# A Nanobody Meets a Leucine on a YdhG-like Protein

A leucine sits on a helix of this YdhG-like domain-containing protein, offering a greasy foothold among charged and polar neighbors. Our nanobody covers that leucine and reaches across to the end of another helix and its adjoining loop. Every structure and binding effect described here is a model's prediction, not an experimental finding.

The target: MDKGGINNPEENKSASMQIDKIIKEERTWKGEILIKIRKVINETDPRIYEEVKWKKPSNPAGIPVWSYNGIICFGNILKNSVRLTFPKGVKVVDQDGLFNSRMDSKTVRAVDYFENDTIDEKKLTSVILQIIDMNEKNALKKK

The starting nanobody: DVQLQASGGGSVQAGGSLRLSCVASQNISNFLAMGWYRQVPGSQRERVALILGDTKFYAGSVEGRFTISRDNAKNSIYLQMNNLKPEDSAVYYCRAYLNRWYWGQGTQVTVSS

In silico complex, binder last:
């Protein structure tokens, strides 16, 4: 059961440096997309912290994760896209249609970004703000 | 660029009330989000209350005691703070999103026991 990351300043700095390396080593438009997504996410709330999760032989660098009282979203580099996945995406009010992937999942939603896509910062910000509220409310129930 | 001017802070006894105001330099009807954050020394700024579209969110520690509101005609948002507690003492900042995030300068709230 993944309850999200523990907020440890030294571990968070290491995760952010690992994400810097992932982006730097991605020498395509996907790296640019990740930079823009990361900026929007981190600017949404000062309490958001970065993690790197799910390191495995096929992806030894792992996957960037953004968290506050649990996972908000994570970013996969895929063959033809950068996918930002929201584990609680089904619960989000997405009035203007940010999500375009994982639409048949019972819990998850995602955004696939393709080459030449722009980041819709308002829609992304709205989704992140809602998930922060859900995560904060859930943390209070567990106290 | 958007400028946010916060006011209404001060000192009150526990159980008292204060009303914070935040005036924006631009028409707030188009803002995605507006809200209040607070900070005690040595801590990160934490969200207190937020209006996102037509939906209001509150931190659990203030729910039922604080009310956020907006007045588009006055380009203002407000935080009505009732039944104040010493732990509500902090610098309060308004924050808004139009094309990016903007912070106002802080206003001090001090609640004595």
């Amino acid at each position: 059961m993944d309850k999200g990351g523990i907020n440890n300043p030294e571990e968070n700095k290491s995760a952010s440096m690992q994400i810097d390396k992932i982006i730097k080593e991605e020498r395509t438009w996907k790296g640019e997309i990740l930079i823009k997504i990361r900026k929007v996410i981190n600017e949404t709330d000062p309490r958001i912290y970065e993690e790197v999760k799910w390191k495995k032989p096929s992806n030894p660098a792992g996957i960037p994760v953004w968290s506050y009282n649990g996972i908000i979203c994570f970013g996969n580099i895929l063959k033809n896209s950068v996918r930002l996945t929201f584990p609680k995406g089904v619960k989000v009010v997405d009035q203007d249609g940010l999500f375009n992937s994982r639409m048949d999942s019972k819990t998850v939603r995602a955004v696939d970004y393709f080459e030449n896509d722009t980041i819709d910062e308002k829609k992304l910000t709205s989704v992140i703000l809602q998930i922060i509220d859900m995560n904060e409310k859930n943390a209070l129930k567990k106290k | 660029d958007v400028q946010l001017q916060a006011s209404g802070g001060g000192s009150v006894q526990a159980g008292g009330s204060l009303r914070l105001s935040c005036v924006a330099s631009q028409n707030i009807s188009n803002f995605l989000a507006m809200g209040w954050y607070r900070q005690v020394p040595g801590s990160q700024r934490e969200r207190v209350a937020l209006i996102l579209g037509d939906t209001k969110f509150y931190a659990g520690s203030v729910e039922g005691r604080f009310t956020i509101s907006r007045d588009n005609a006055k380009n203002s948002i407000y935080l009505q703070m009732n039944n104040l507690k010493p732990e509500d003492s902090a610098v309060y900042y308004c924050r808004a999103y139009l094309n990016r995030w903007y912070w106002g300068q802080g206003t001090q709230v001090t609640v004595s026991s």

Residues are numbered sequentially along each chain, without an antibody numbering scheme.

At the start, the binder's Leu50, Leu52 and Trp101 surround that leucine, the target's Leu129. The binder's Arg95 hydrogen bonds to the backbone of target Glu43 and Thr44, while its Arg47 forms salt bridges with target Asp133 and Glu136. Each mutant is built on the best design so far and compared with it.

## Tyr58 to Met

With Tyr58 changed to Met, the binder is predicted to hold the target more avidly. The backbone of this CDR2 tyrosine hydrogen bonds to the target's Lys137, whereas methionine only grazes that lysine, so the contacts do not explain the gain. Met58 is carried forward.

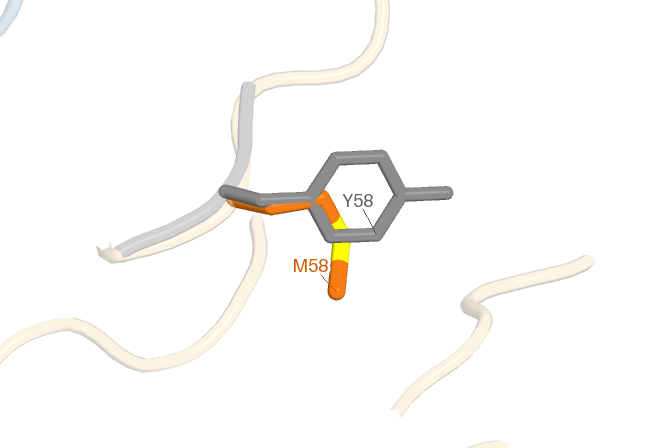
Tyr58 to Met, with the old side chain gray and the new one orange; target residues, blue in these close-ups, are too distant to be drawn here. The close-ups each come from a single predicted structure, whose polar contacts are dashed; the text goes by what most predictions agree on, which may be fewer bonds.

## Ala59 to Lys

As for Ala59 to Lys, predicted binding ends up about the same. Alanine in CDR2 hardly reaches the target's Glu136, while lysine forms a salt bridge with it. Pairing exposed charges may repay little more than the cost of displacing their water. Ala59 stays.

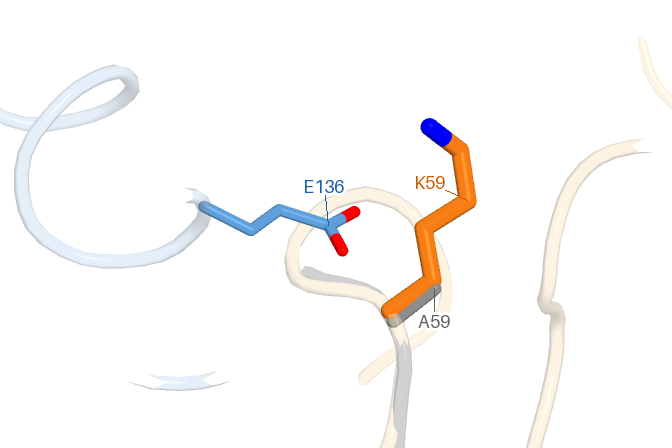
Ala59 to Lys, beside the target's Glu136.

## Phe57 to Asp

Changing Phe57 to Asp sends predicted binding sharply downward. The CDR2 ring rests against the target's Asp133, but the mutant cannot be placed with confidence. Aspartate probably hurts twice, removing a broad packing surface and putting a negative charge beside another. Phe57 stays.

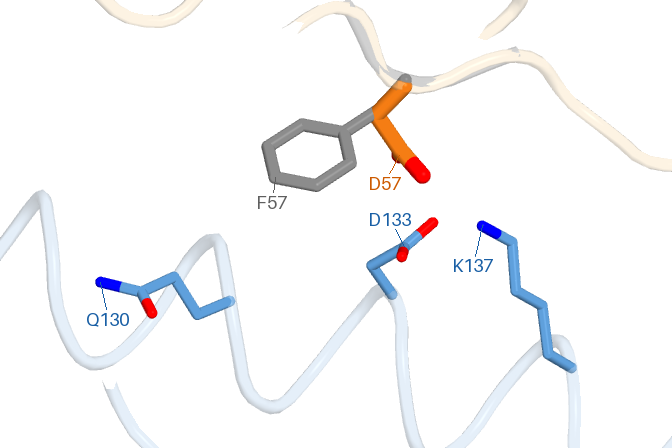
Phe57 to Asp, laid onto the earlier pose, with target Gln130, Asp133 and Lys137.

## Met58 to Gln

With Gln in place of Met58, the binder is expected to bind less avidly. Methionine brushes the target's Lys137, and the similarly sized but more polar glutamine brushes both Lys137 and Asp133. Such faint contacts leave the difference unexplained. Met58 remains.

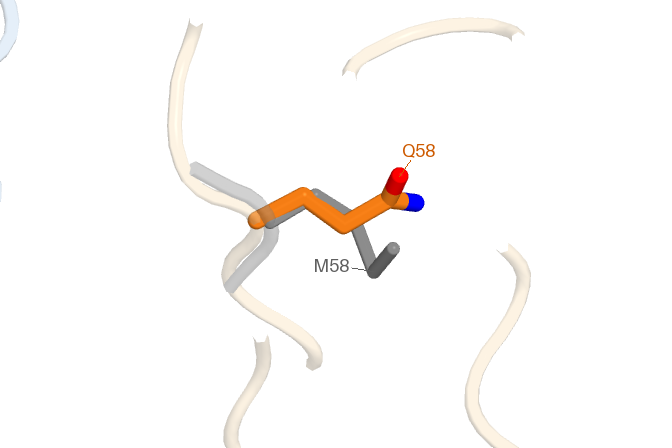
Met58 to Gln, with no target residue near enough to draw.

## Leu50 to Ala

As for Leu50 to Ala, the binder ends up much worse in predicted binding. This CDR2 leucine lies against the target's Leu129, and without it no reliable pose emerges. A lone methyl group is probably too short to cover the target's hydrophobic foothold. Leu50 is retained.

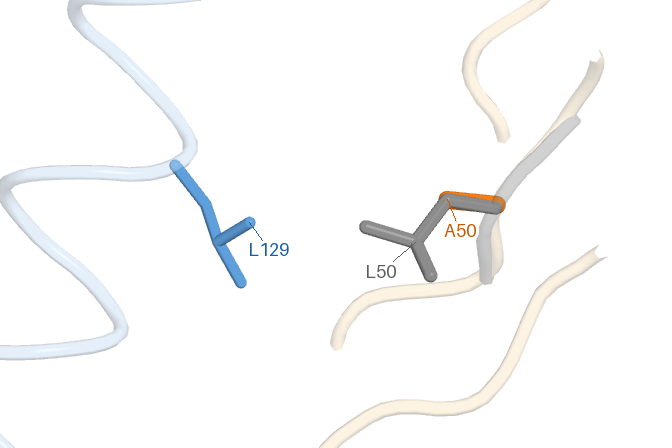
Leu50 to Ala, laid onto the earlier pose, with the target's Leu129.

## Trp101 to Tyr

For Trp101 to Tyr, predicted binding drops steeply. The CDR3 tryptophan spans both helices, touching target Glu43 and Thr44 on one and Thr125 and Leu129 on the other. The tyrosine mutant's placement is uncertain. Its smaller ring likely cannot fill the same space, so being aromatic seems insufficient. Trp101 stays.

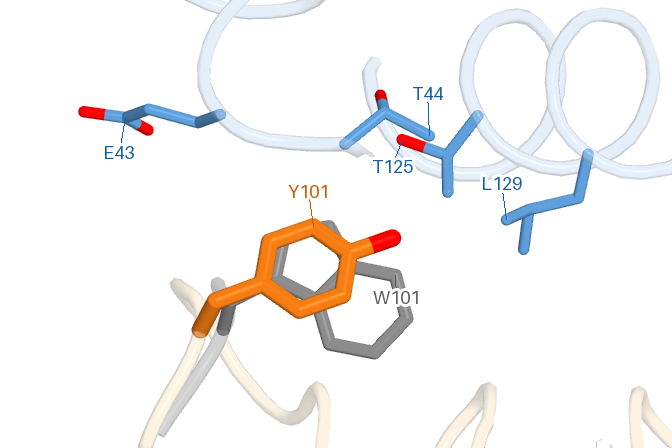
Trp101 to Tyr, among target Glu43, Thr44, Thr125 and Leu129.

## Ala33 to Ser

With Ala33 changed to Ser, the binder is predicted to bind far less avidly. This CDR1 alanine only skims the target's Leu129, yet the mutant has no dependable pose. So light a contact hardly explains the loss, though a hydroxyl may be unwelcome beside the hydrophobic cluster. Ala33 is kept.

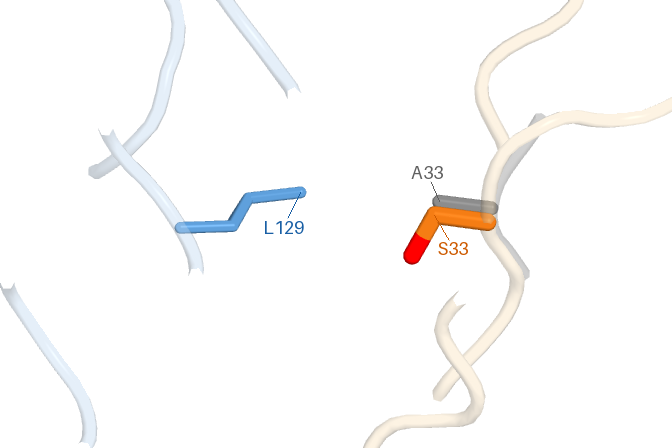
Ala33 to Ser, near the target's Leu129.

## Phe57 to His

As for Phe57 to His, modelled binding ends up weaker. Histidine keeps phenylalanine's packing against the target's Asp133 and adds a hydrogen bond to it. That bond apparently does not compensate for a more polar ring, suggesting that this position favors nonpolar surface. Phe57 stays again.

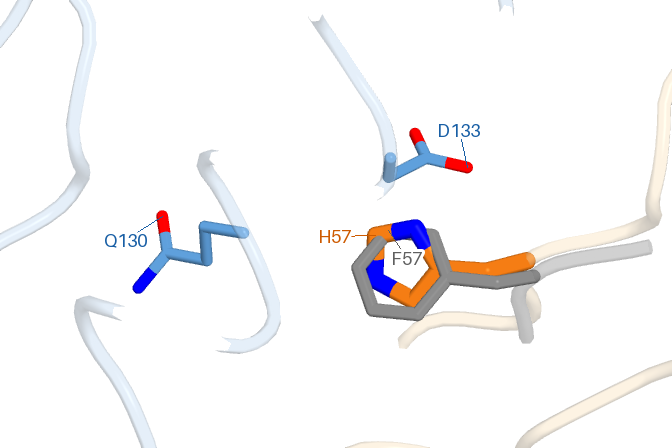
Phe57 to His, with target Gln130 and Asp133.

## Leu32 to Glu

Changing Leu32 to Glu moves predicted binding upward. The CDR1 leucine packs against target Lys122 and Thr125, while glutamate only grazes Lys122, without a salt bridge.

Other contacts rearrange. The binder's Tyr37 gains a hydrogen bond to the backbone of target Thr44, and its Glu46 pairs with target Arg47, though it also nears the like-charged Glu136. Binder Leu52, Phe57 and Tyr97 lose their packing on target Leu129, Asp133 and Lys122, respectively. The benefit may come from this resettling more than from glutamate's own contact. Glu32 joins Met58 in the best design so far.

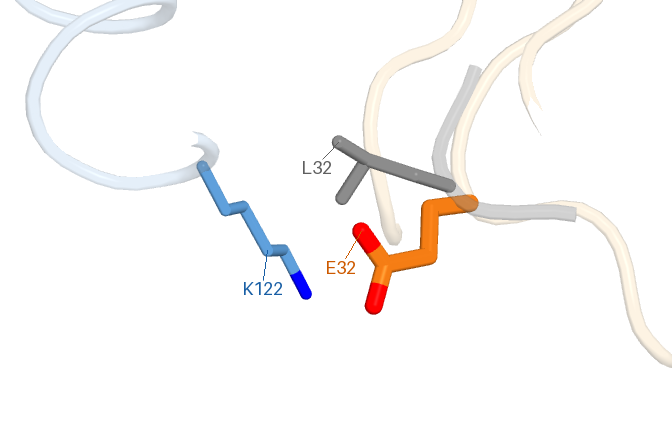
Leu32 to Glu, with the old binder laid onto the new pose beside target Lys122.

## Leu52 to Ile and Phe57 to Ile

With both Leu52 and Phe57 changed to Ile, the binder is expected to bind much less avidly. In the best design so far, these CDR2 residues line one target helix, Leu52 against Lys122, Thr125 and Ser126, and Phe57 against Leu129 and Gln130. The double mutant finds no convincing pose. Isoleucine branches close to the backbone and may fit poorly, but neither change can be blamed individually. Both are dropped.

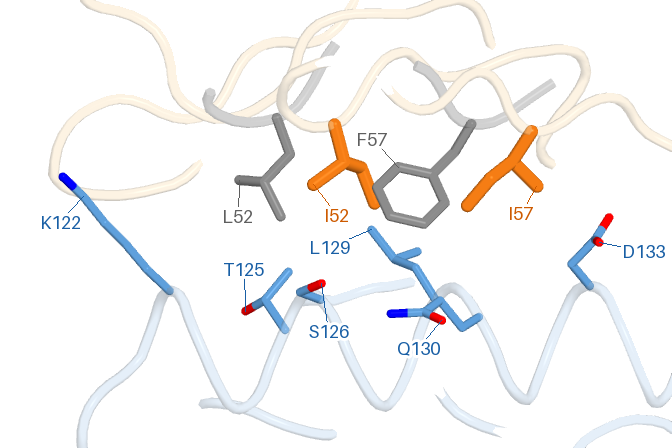
Leu52 to Ile and Phe57 to Ile, along target Lys122, Thr125, Ser126, Leu129, Gln130 and Asp133.

## Gly53 to Ile

As for Gly53 to Ile, the binder ends up with poorer predicted binding. Glycine in CDR2 scarcely meets the target's Lys122, whereas isoleucine packs against it. The binder's Glu32 also gains packing and a salt bridge there, while its Leu52 loses hold of the lysine. Those gains evidently fall short, perhaps because the loop needs glycine's flexibility. Gly53 remains.

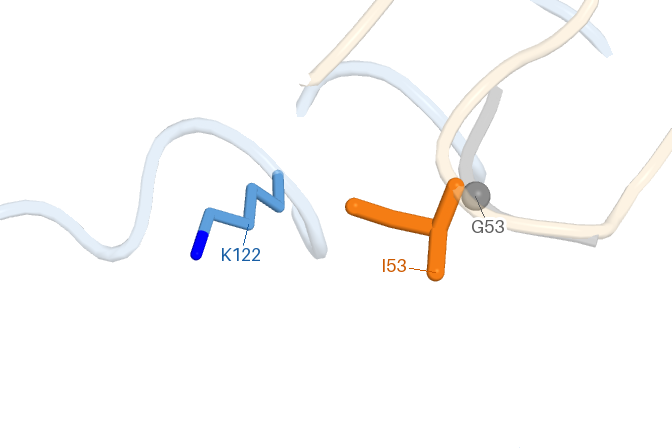
Gly53 to Ile, beside the target's Lys122.

## Arg95 to Asn

For Arg95 to Asn, predicted binding falls a long way. The CDR3 arginine hydrogen bonds to the backbone of target Glu43 and Thr44, where a helix ends and free carbonyls can welcome a positive donor. The shorter asparagine merely brushes target Pro46.

The pose shifts, bringing the binder's Glu32 into a salt bridge with target Lys39 and against the like-charged Glu43. Binder Tyr37 and Gln44 lose hydrogen bonds to the target backbone, and binder Glu46 no longer packs on target Arg47. Arg95 appears to anchor this side of the interface, and it stays.

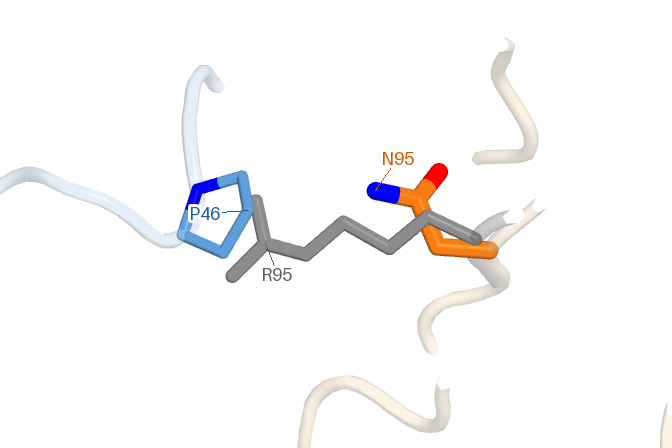
Arg95 to Asn, with the old binder laid onto the new pose near target Pro46.

## Phe57 to Leu

With Phe57 changed to Leu, the binder is predicted to bind more avidly. Phenylalanine contacts target Leu129 and Gln130, while leucine contacts Leu129 and Asp133. Unlike aspartate or histidine, it keeps the position nonpolar, and it may fit the helix better than a flat ring.

The binder's Arg47 gains packing on target Asp133 and a salt bridge with Glu136, and its Glu32 settles against Lys122. Binder Tyr37 gives up its hydrogen bond, while binder Glu46 loses both its salt bridge and its unfavorable approach to target Glu136. Leu57 is carried forward.

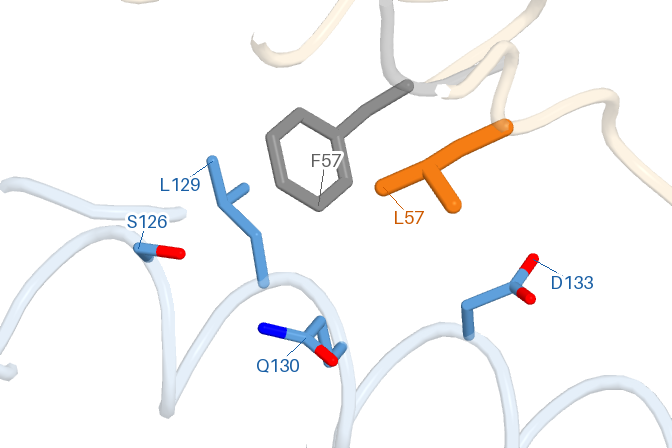
Phe57 to Leu, with target Ser126, Leu129, Gln130 and Asp133.

## Glu32 to Leu and Leu98 to Glu

As for Glu32 to Leu together with Leu98 to Glu, predicted binding ends up stronger. Where Glu32 packs only on target Lys122, the restored leucine covers Thr125 too, as does the binder's Tyr97. In CDR3, position 98 just grazes Lys122 before and after.

The pair may restore packing while keeping a negative charge near the lysine, but their contributions cannot be separated. Since Glu32 helped earlier, the preference at that position may depend on its surroundings. Both changes are kept.

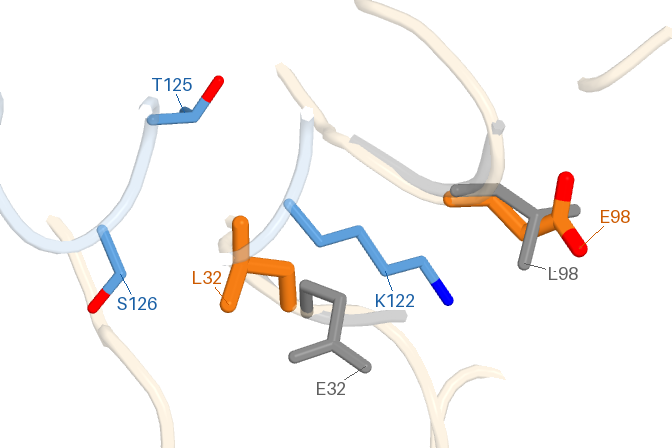
Glu32 to Leu and Leu98 to Glu, with target Lys122, Thr125 and Ser126.

## Arg95 to Leu

Changing Arg95 to Leu lowers predicted binding sharply. Leucine's side chain cannot make arginine's hydrogen bonds to the backbone of target Glu43 and Thr44, and the mutant's pose is unresolved. Together with the asparagine mutant, this suggests a need for a long, positively charged donor. Arg95 is retained.

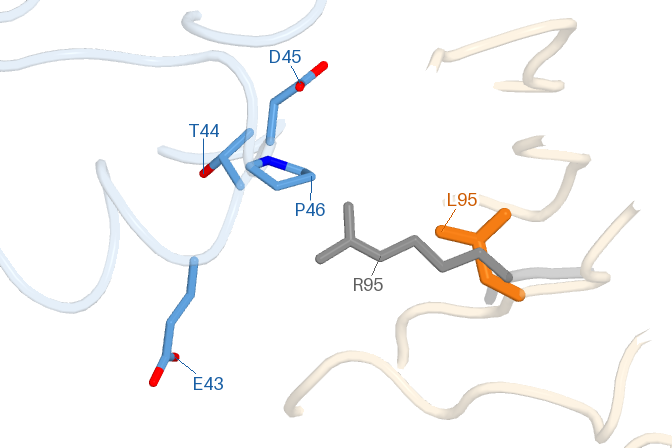
Arg95 to Leu, with target Glu43, Thr44, Asp45 and Pro46.

## What this target wants

The best design overall carries Phe57 to Leu, Tyr58 to Met and Leu98 to Glu. It is predicted to bind far better than the starting nanobody, with a confidently modelled interface.

Its sequence: DVQLQASGGGSVQAGGSLRLSCVASQNISNFLAMGWYRQVPGSQRERVALILGDTKLMAGSVEGRFTISRDNAKNSIYLQMNNLKPEDSAVYYCRAYENRWYWGQGTQVTVSS

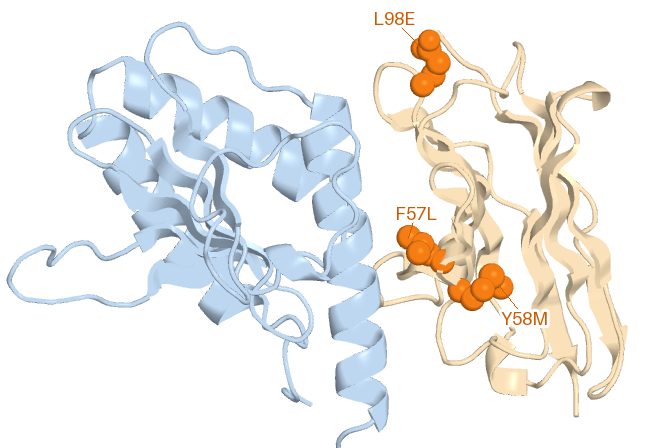
The whole final complex, with the target pale blue, the binder pale orange and side chains that differ from the start as orange spheres.

The predictions favor a hydrophobic cover over the target's Leu129, built from binder Leu50, Leu52 and Leu57, with the broad Trp101 bridging both helices. They also favor Arg95 reaching the backbone of target Glu43 and Thr44.

Around that core, binder Leu32 and Tyr97 pack against target Lys122 and Thr125, binder Arg47 pairs with target Asp133 and Glu136, and binder Gln44 hydrogen bonds to the backbone of target Pro46. Met58 is preferred for reasons the contacts do not reveal.

On the binder, the predictions argue against shrinking Leu50 or Trp101, replacing Arg95 with a shorter neutral residue, putting polar groups at 33 or 57, adding bulk at Gly53, or using isoleucine at both 52 and 57. Here, well-fitted nonpolar packing and a backbone anchor appear to matter more than an extra salt bridge at the rim.